Substitutions in a nanobody against a Rhodobacterales META domain protein

The starting design was a 118-residue nanobody (VHH) that lay with its CDR3 along a strand of the target, a META domain-containing protein from Rhodobacterales, and its framework against a neighbouring helix. All structures and binding outcomes here are computational predictions, untested by experiment.

Target sequence: MPPVGAWVLQSDPSITLEVDAEFNFYGQGPCNRYFGRFEVVETGLRSGPIGATLMACPNLDQEFAYFSALEATRSTAVEDGQLVLRSAEGAALVFSPQP

Starting design: EVQLVESGGGLVQPGGSLRLSCTASGMIFNIYAMGWYRQAPGNQRELAATIYDTGSTYYADSVKGRFTISRDKNTVYLQMNSLKPEDTAVYYCHLIRVDDEGYYFLYWGQGTQVTVSS

A model of the two together, with the target as the first chain:
Amino acid sequence: MPPVGAWVLQSDPSITLEVDAEFNFYGQGPCNRYFGRFEVVETGLRSGPIGATLMACPNLDQEFAYFSALEATRSTAVEDGQLVLRSAEGAALVFSPQP
Amino acid sequence: EVQLVESGGGLVQPGGSLRLSCTASGMIFNIYAMGWYRQAPGNQRELAATIYDTGSTYYADSVKGRFTISRDKNTVYLQMNSLKPEDTAVYYCHLIRVDDEGYYFLYWGQGTQVTVSS
Repeated sequence: MPPVGAWVLQSDPSITLEVDAEFNFYGQGPCNRYFGRFEVVETGLRSGPIGATLMACPNLDQEFAYFSALEATRSTAVEDGQLVLRSAEGAALVFSPQP
Repeated sequence: EVQLVESGGGLVQPGGSLRLSCTASGMIFNIYAMGWYRQAPGNQRELAATIYDTGSTYYADSVKGRFTISRDKNTVYLQMNSLKPEDTAVYYCHLIRVDDEGYYFLYWGQGTQVTVSS
């Protein structure tokens, strides 16, 4: 089930993630608005390409690191009201509900 | 549509060398950058090296002087010399393209394992 809702990254709440019922995702990255889609496959989830606006910014390294971690997601869960995105290697992104 | 196919990974002793390659297929134009991320177990992916459409390069501090990135059209290479155990990771090719409407799109491959061990 897609984790429908609006979320903020716990490590940096300026980063937002919204997920809809069709597993489309979009939000505000460190610099740019972004969007993409997860697909349900036999082994879990796979991300399609991540699209974003092309604003130059001093935090572009952080933005690409976030997009890379987001693309690496293979499963989602809502645990104690928090959204957890996990990669196959065990790394996780943890989001809280947007206030 | 866009697919990235990595090759060249494997097992090598410390001090050894490997050459990674990655070819992009599909309908690709306006390639802004190609490069390599890597991910060790339990860590987030990190950018190791990038080459931009201008020919400019970026290297993470941990690989400077040992890795060399190069590109020929839709193929990017990573020459990895003086390999250390801490270079052990899955290496992911990445590609950034820009469309005519001012959006960029980021792609990553499925990865190739590099293991540096005696």

Numbering is sequential along each chain rather than by an antibody scheme. Binder Y104 and L106 formed backbone hydrogen bonds with target strand residues A52 and I50, while binder I96, L106 and W108 covered the helix around target F64 and F67. Framework R45 formed a salt bridge with target E71. Each round modified the template, the best design at that point, and was compared with it. All substitutions were in the binder, and in CDR3 unless stated.

Round 1 evaluated V98→F + Y104→F + F105→V, which gave a looser predicted binder than the template. Y104 had hydrogen-bonded to target N32 and E63, V98 had met target L54, and F105 had rested against target F35 and G51. The variant could not be placed reliably, so its contacts were unknown.

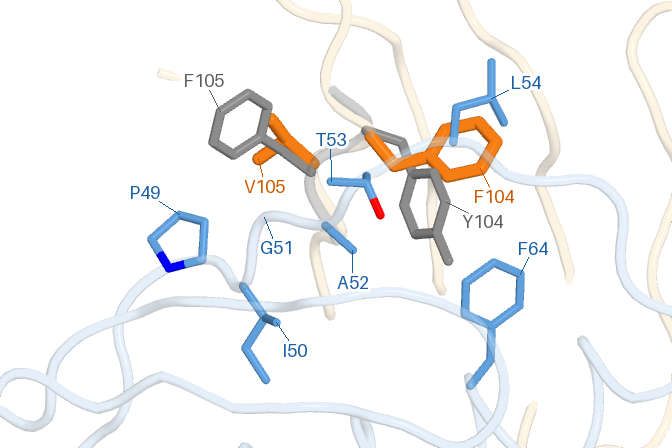
Y104→F + F105→V beside target P49 to L54 and F64, with old side chains gray, new ones orange and target residues blue. In every panel, a dashed line is a polar contact in that particular model; the discussion ignores those that don't recur across predictions.

In round 2, the predicted affinity of the G102→Y + Y103→N + Y107→F variant decreased sharply. Y103 had covered target F35, A52 and T53, and Y107 had lain against target P49. No dependable pose emerged, but replacing a ring with a small polar group at 103 may have cost nonpolar contact.

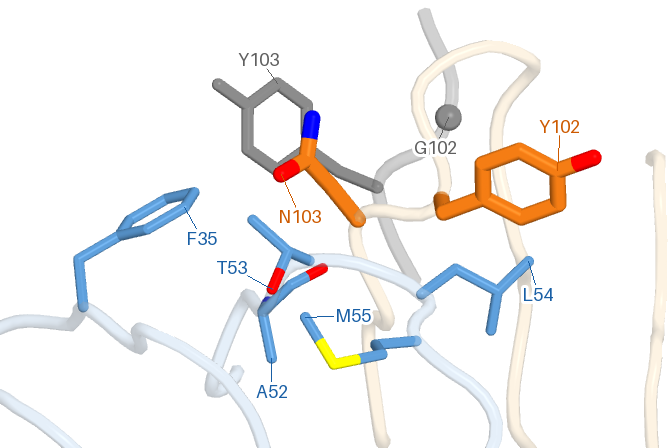
G102→Y + Y103→N, overlaid on the template's pose, near target F35 and A52 to M55.

For Y103→L + Y107→R in round 3, predicted affinity was severely compromised. Both positions lost rings that had met nonpolar target surface, although the uncertain pose left the cause open.

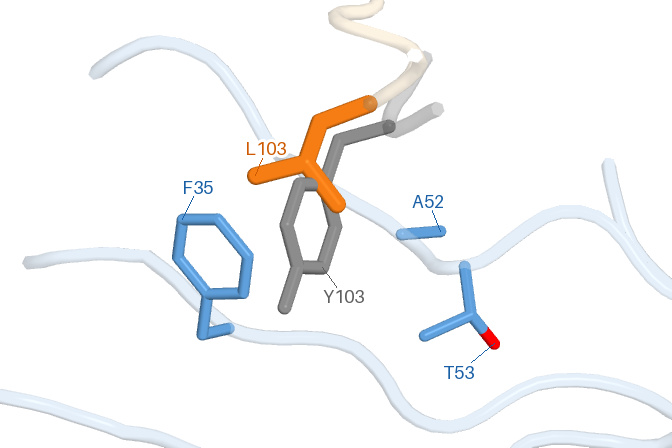
Y103→L near target F35, A52 and T53.

With G102→Q + Y107→P in round 4, the modelled complex seemed far more loosely bound. G102 had only grazed target T53 and L54. No pose was established, but proline may have distorted the backbone next to L106, which paired with the target strand.

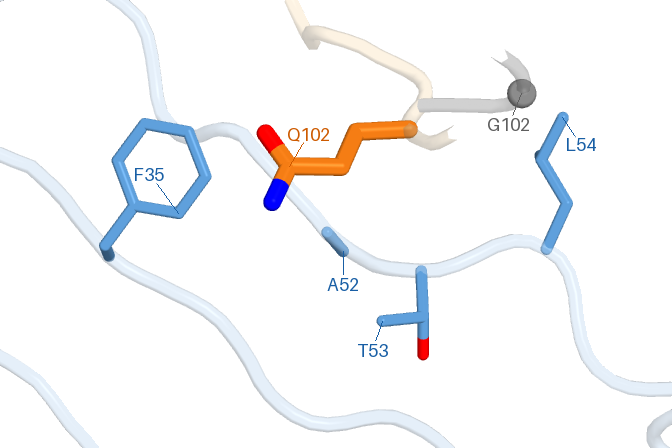
G102→Q near target F35 and A52 to L54.

For the Y103→A + F105→L variant in round 5, the interface was predicted to bind much worse. Its placement was again unresolved. Both rings that had met target F35 were gone, plausibly leaving it poorly covered.

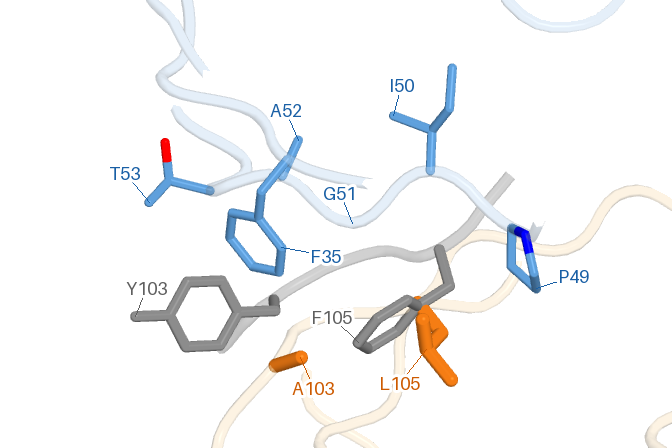
Y103→A + F105→L near target F35 and P49 to T53.

Round 6 tested Y104→W + L106→I and produced a much looser predicted binder. Both strand-pairing residues changed shape, one growing and the other branching nearer the backbone, and no trustworthy pose showed which mattered.

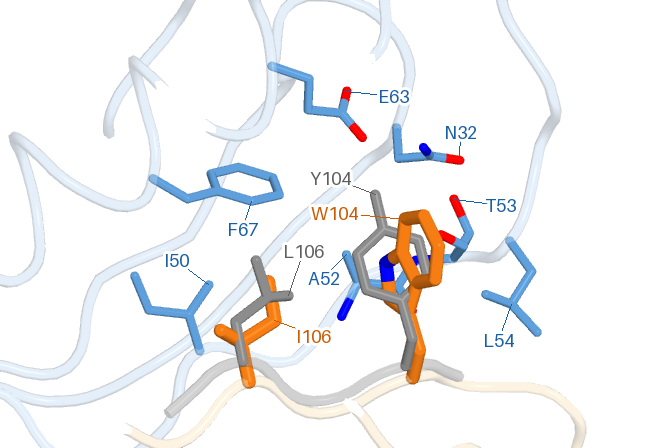
Y104→W + L106→I near target N32, I50, A52, L54, E63 and F67.

In round 7, the predicted affinity of the G102→L + Y104→I variant increased. I104 kept the backbone bond to target A52 and contact with target A52, L54 and F64, but gave up tyrosine's contacts with target N32, E63 and T53. L102 only skimmed the strand, and binder V98 lost its close contact with target L54. A compact aliphatic residue may have suited this nonpolar patch, though neither substitution was isolated. The variant became the template.

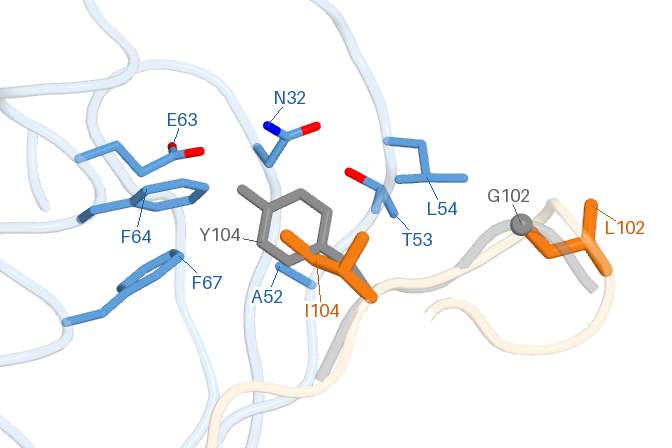
G102→L + Y104→I near target N32, A52 to L54, E63 and F64.

For F105→L + Y107→I in round 8, predicted affinity was badly compromised. I107 still met target P49, and binder W108 gained contact with target I50. However, L105 lost target F35 and only brushed I50 and G51, suggesting that a flat ring covered this surface better.

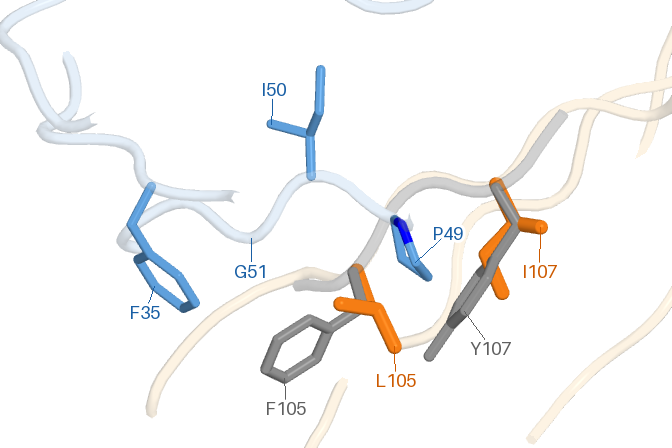
F105→L + Y107→I near target F35 and P49 to G51.

With Y32→L + A33→E + Y107→F in round 9, the modelled complex seemed more tightly bound. The two CDR1 positions made no lasting target contact before or after. F107 still lay against target P49, so that contact apparently needed no hydroxyl. Framework Q44 gained contact with target A91, while binder Y103 lost target A52. These shifts did not clearly explain the gain. All three substitutions were carried forward.

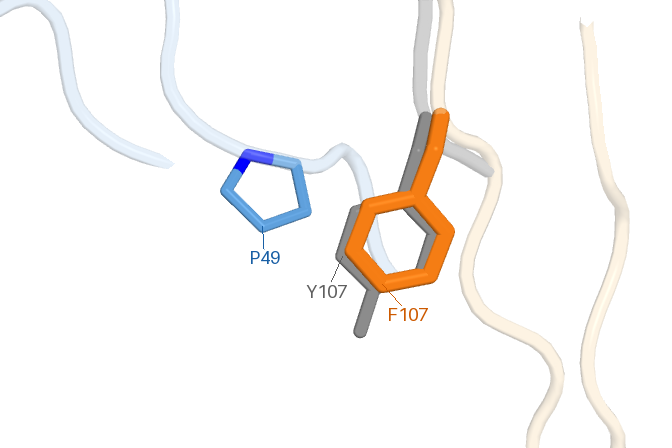
Y107→F beside target P49.

For the I96→V + F105→L + F107→W variant in round 10, the interface was predicted to bind worse. Contact with target F64 faded at position 96, while W107 kept target P49. L105 again failed to reach target F35, a likely contributor.

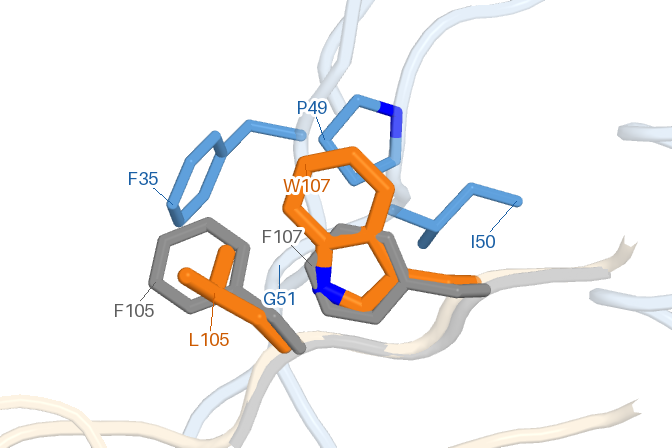
F105→L + F107→W near target F35 and P49 to G51.

Round 11 evaluated I104→K + L106→M, which yielded a looser predicted binder. K104 gained a salt bridge with target E63 but lost F64, and M106 added target I50 to its nonpolar contacts. Framework Y37, Q44 and R45 lost contact with target S68, A91 and A72, respectively. The new charge pair apparently did not offset these losses.

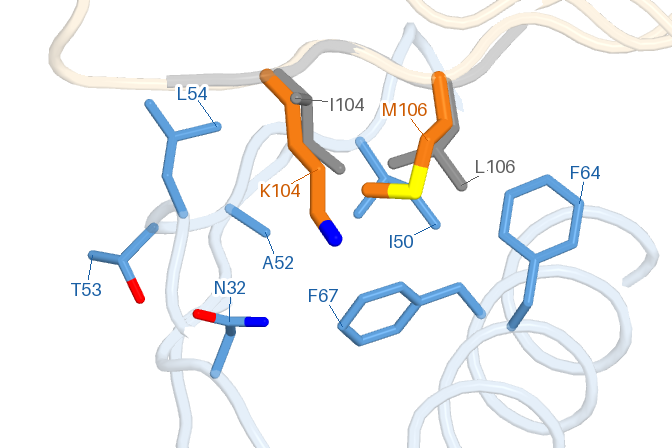
I104→K + L106→M near target N32, I50, A52, L54, F64 and F67.

In round 12, the predicted affinity of the Y58→N + I96→A variant increased. Position 58, in CDR2, had no persistent target contact in either form, and A96 gave up isoleucine's contact with target F64. That contact was evidently dispensable, but the contacts did not explain the improvement. This variant became the template.

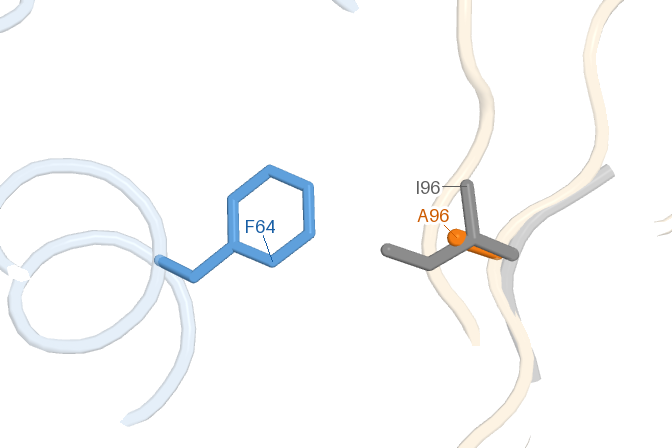
I96→A near target F64.

For L102→Y + L106→F in round 13, predicted affinity was compromised. Y102 remained peripheral, and F106 kept the backbone bond to target I50 and contact with target F64 and F67. With the same partners retained, a poorer fit of the rigid ring at 106 was only a possibility.

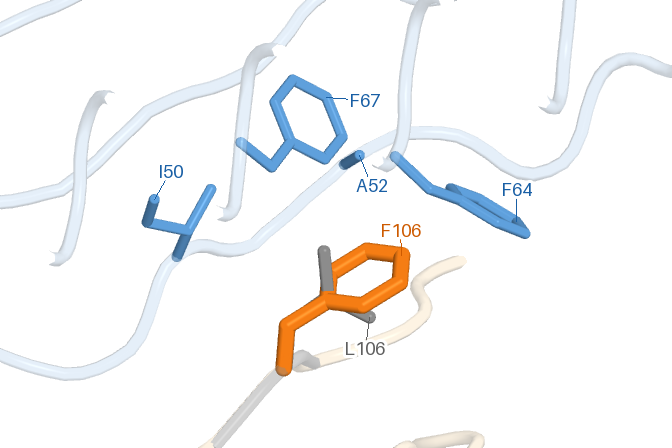
L106→F near target I50, A52, F64 and F67.

With I104→Y + L106→R in round 14, the modelled complex seemed much more loosely bound. Y104 matched isoleucine's contacts without recovering its original side-chain hydrogen bonds. R106 lost target F64, hydrogen-bonded to target S68 and formed a salt bridge with target E71. Binder R45 lost its own bridge to that glutamate, while binder W108 gained a hydrogen bond to it and lost target F67. The arginine thus appeared to displace an existing charge pair at the expense of nonpolar contact.

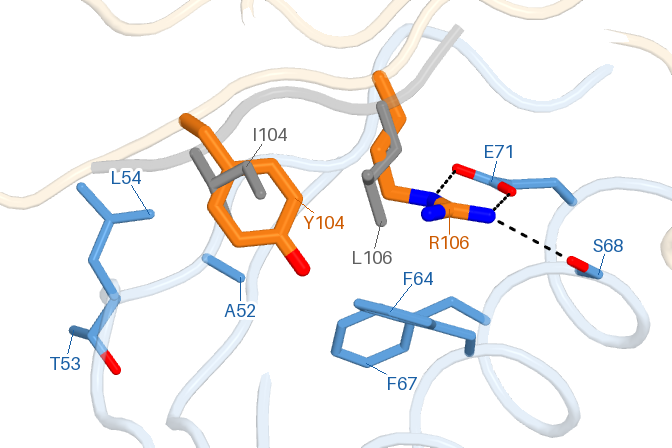
I104→Y + L106→R near target A52, L54, F64, F67, S68 and E71.

For the L102→F + F105→D variant in round 15, the interface was predicted to bind far worse. No reliable pose was found. Aspartate put a charge where a ring had met target F35 and G51, probably a poor match.

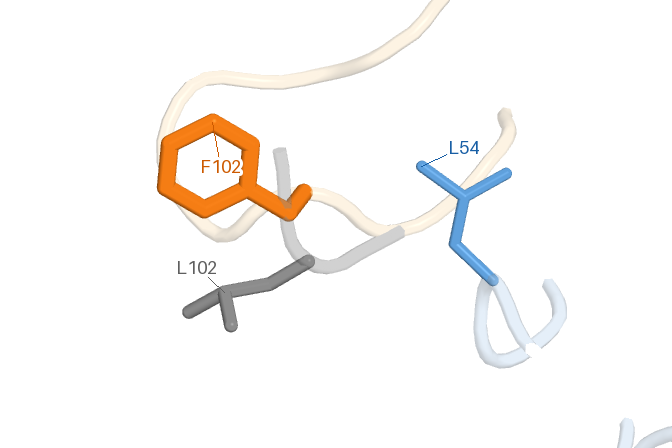
L102→F, overlaid on the template's pose, near target L54.

Round 16 tested E33→L + F105→T + L106→S and gave a far looser predicted binder. In CDR1, L33 reached target F64, which E33 had by then been touching lightly. T105 lost target F35, and S106 kept its backbone bond but lost target F64 and F67. New contacts from binder Y37, R45 and Y52 apparently could not replace this hydrophobic core.

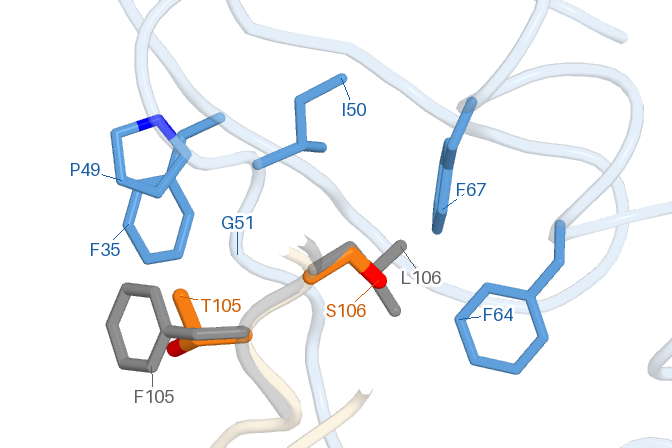
F105→T + L106→S near target F35, P49 to G51, F64 and F67.

In round 17, the predicted affinity of the N58→V + Y103→V variant decreased steeply. CDR2 position 58 still made no stable contact. V103 kept target F35 but traded T53 for G51, suggesting that a short side chain could not span the surface tyrosine had covered.

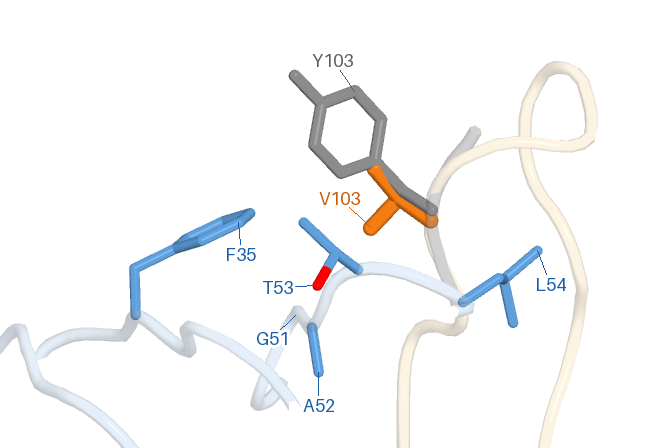
Y103→V near target F35 and G51 to L54.

For V98→F + L102→W + I104→V in round 18, predicted affinity was compromised. The larger residues at 98 and 102 still only grazed the target, and V104 kept isoleucine's contacts with target A52 and L54. The contacts offered no clear reason for the decline.

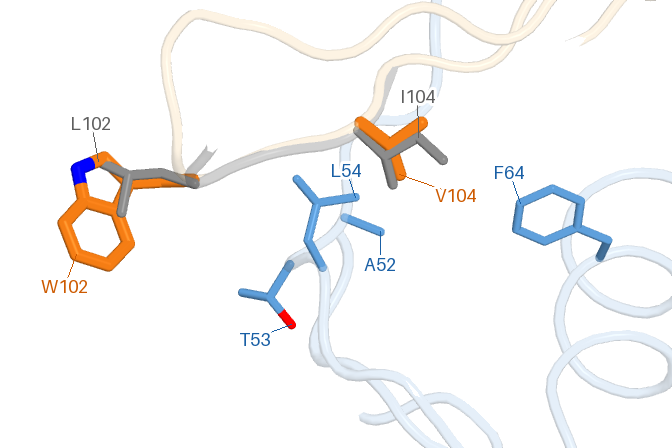
L102→W + I104→V near target A52 to L54 and F64.

The best design came from round 12 and carried Y32→L + A33→E + Y58→N + I96→A + G102→L + Y104→I + Y107→F. It was predicted to bind far better than the starting design, with a confidently modelled interface.

Final design: EVQLVESGGGLVQPGGSLRLSCTASGMIFNILEMGWYRQAPGNQRELAATIYDTGSTNYADSVKGRFTISRDKNTVYLQMNSLKPEDTAVYYCHLARVDDELYIFLFWGQGTQVTVSS

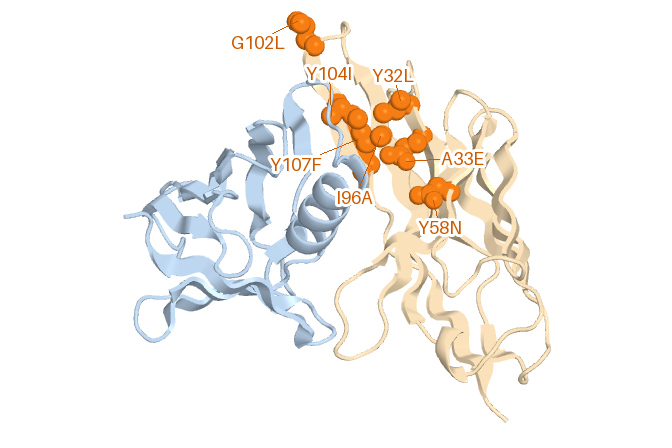
The final complex, with the target pale blue, the binder pale orange and side chains that differ from the start as orange spheres.

For this target, the predictions favor a CDR3 that pairs its backbone with target I50 and A52 and presents largely nonpolar side chains. They favor aromatic Y103 and F105 against target F35, aliphatic I104 against target A52 and L54, L106 against target F64 and F67, and F107 against target P49. The framework completes the modelled interface, with Y37 and W108 on the helix, R45 paired with target E71, and Q39, G42, Q44 and Y92 contacting target S87 to A92.

The predictions disfavor giving up the rings at 103 or 105, replacing L106, or placing charges at 104 to 106. Aromatic bulk at 98 or 102 brought no predicted benefit. Because substitutions were always combined, these preferences are inferences from recurring patterns rather than effects of single residues.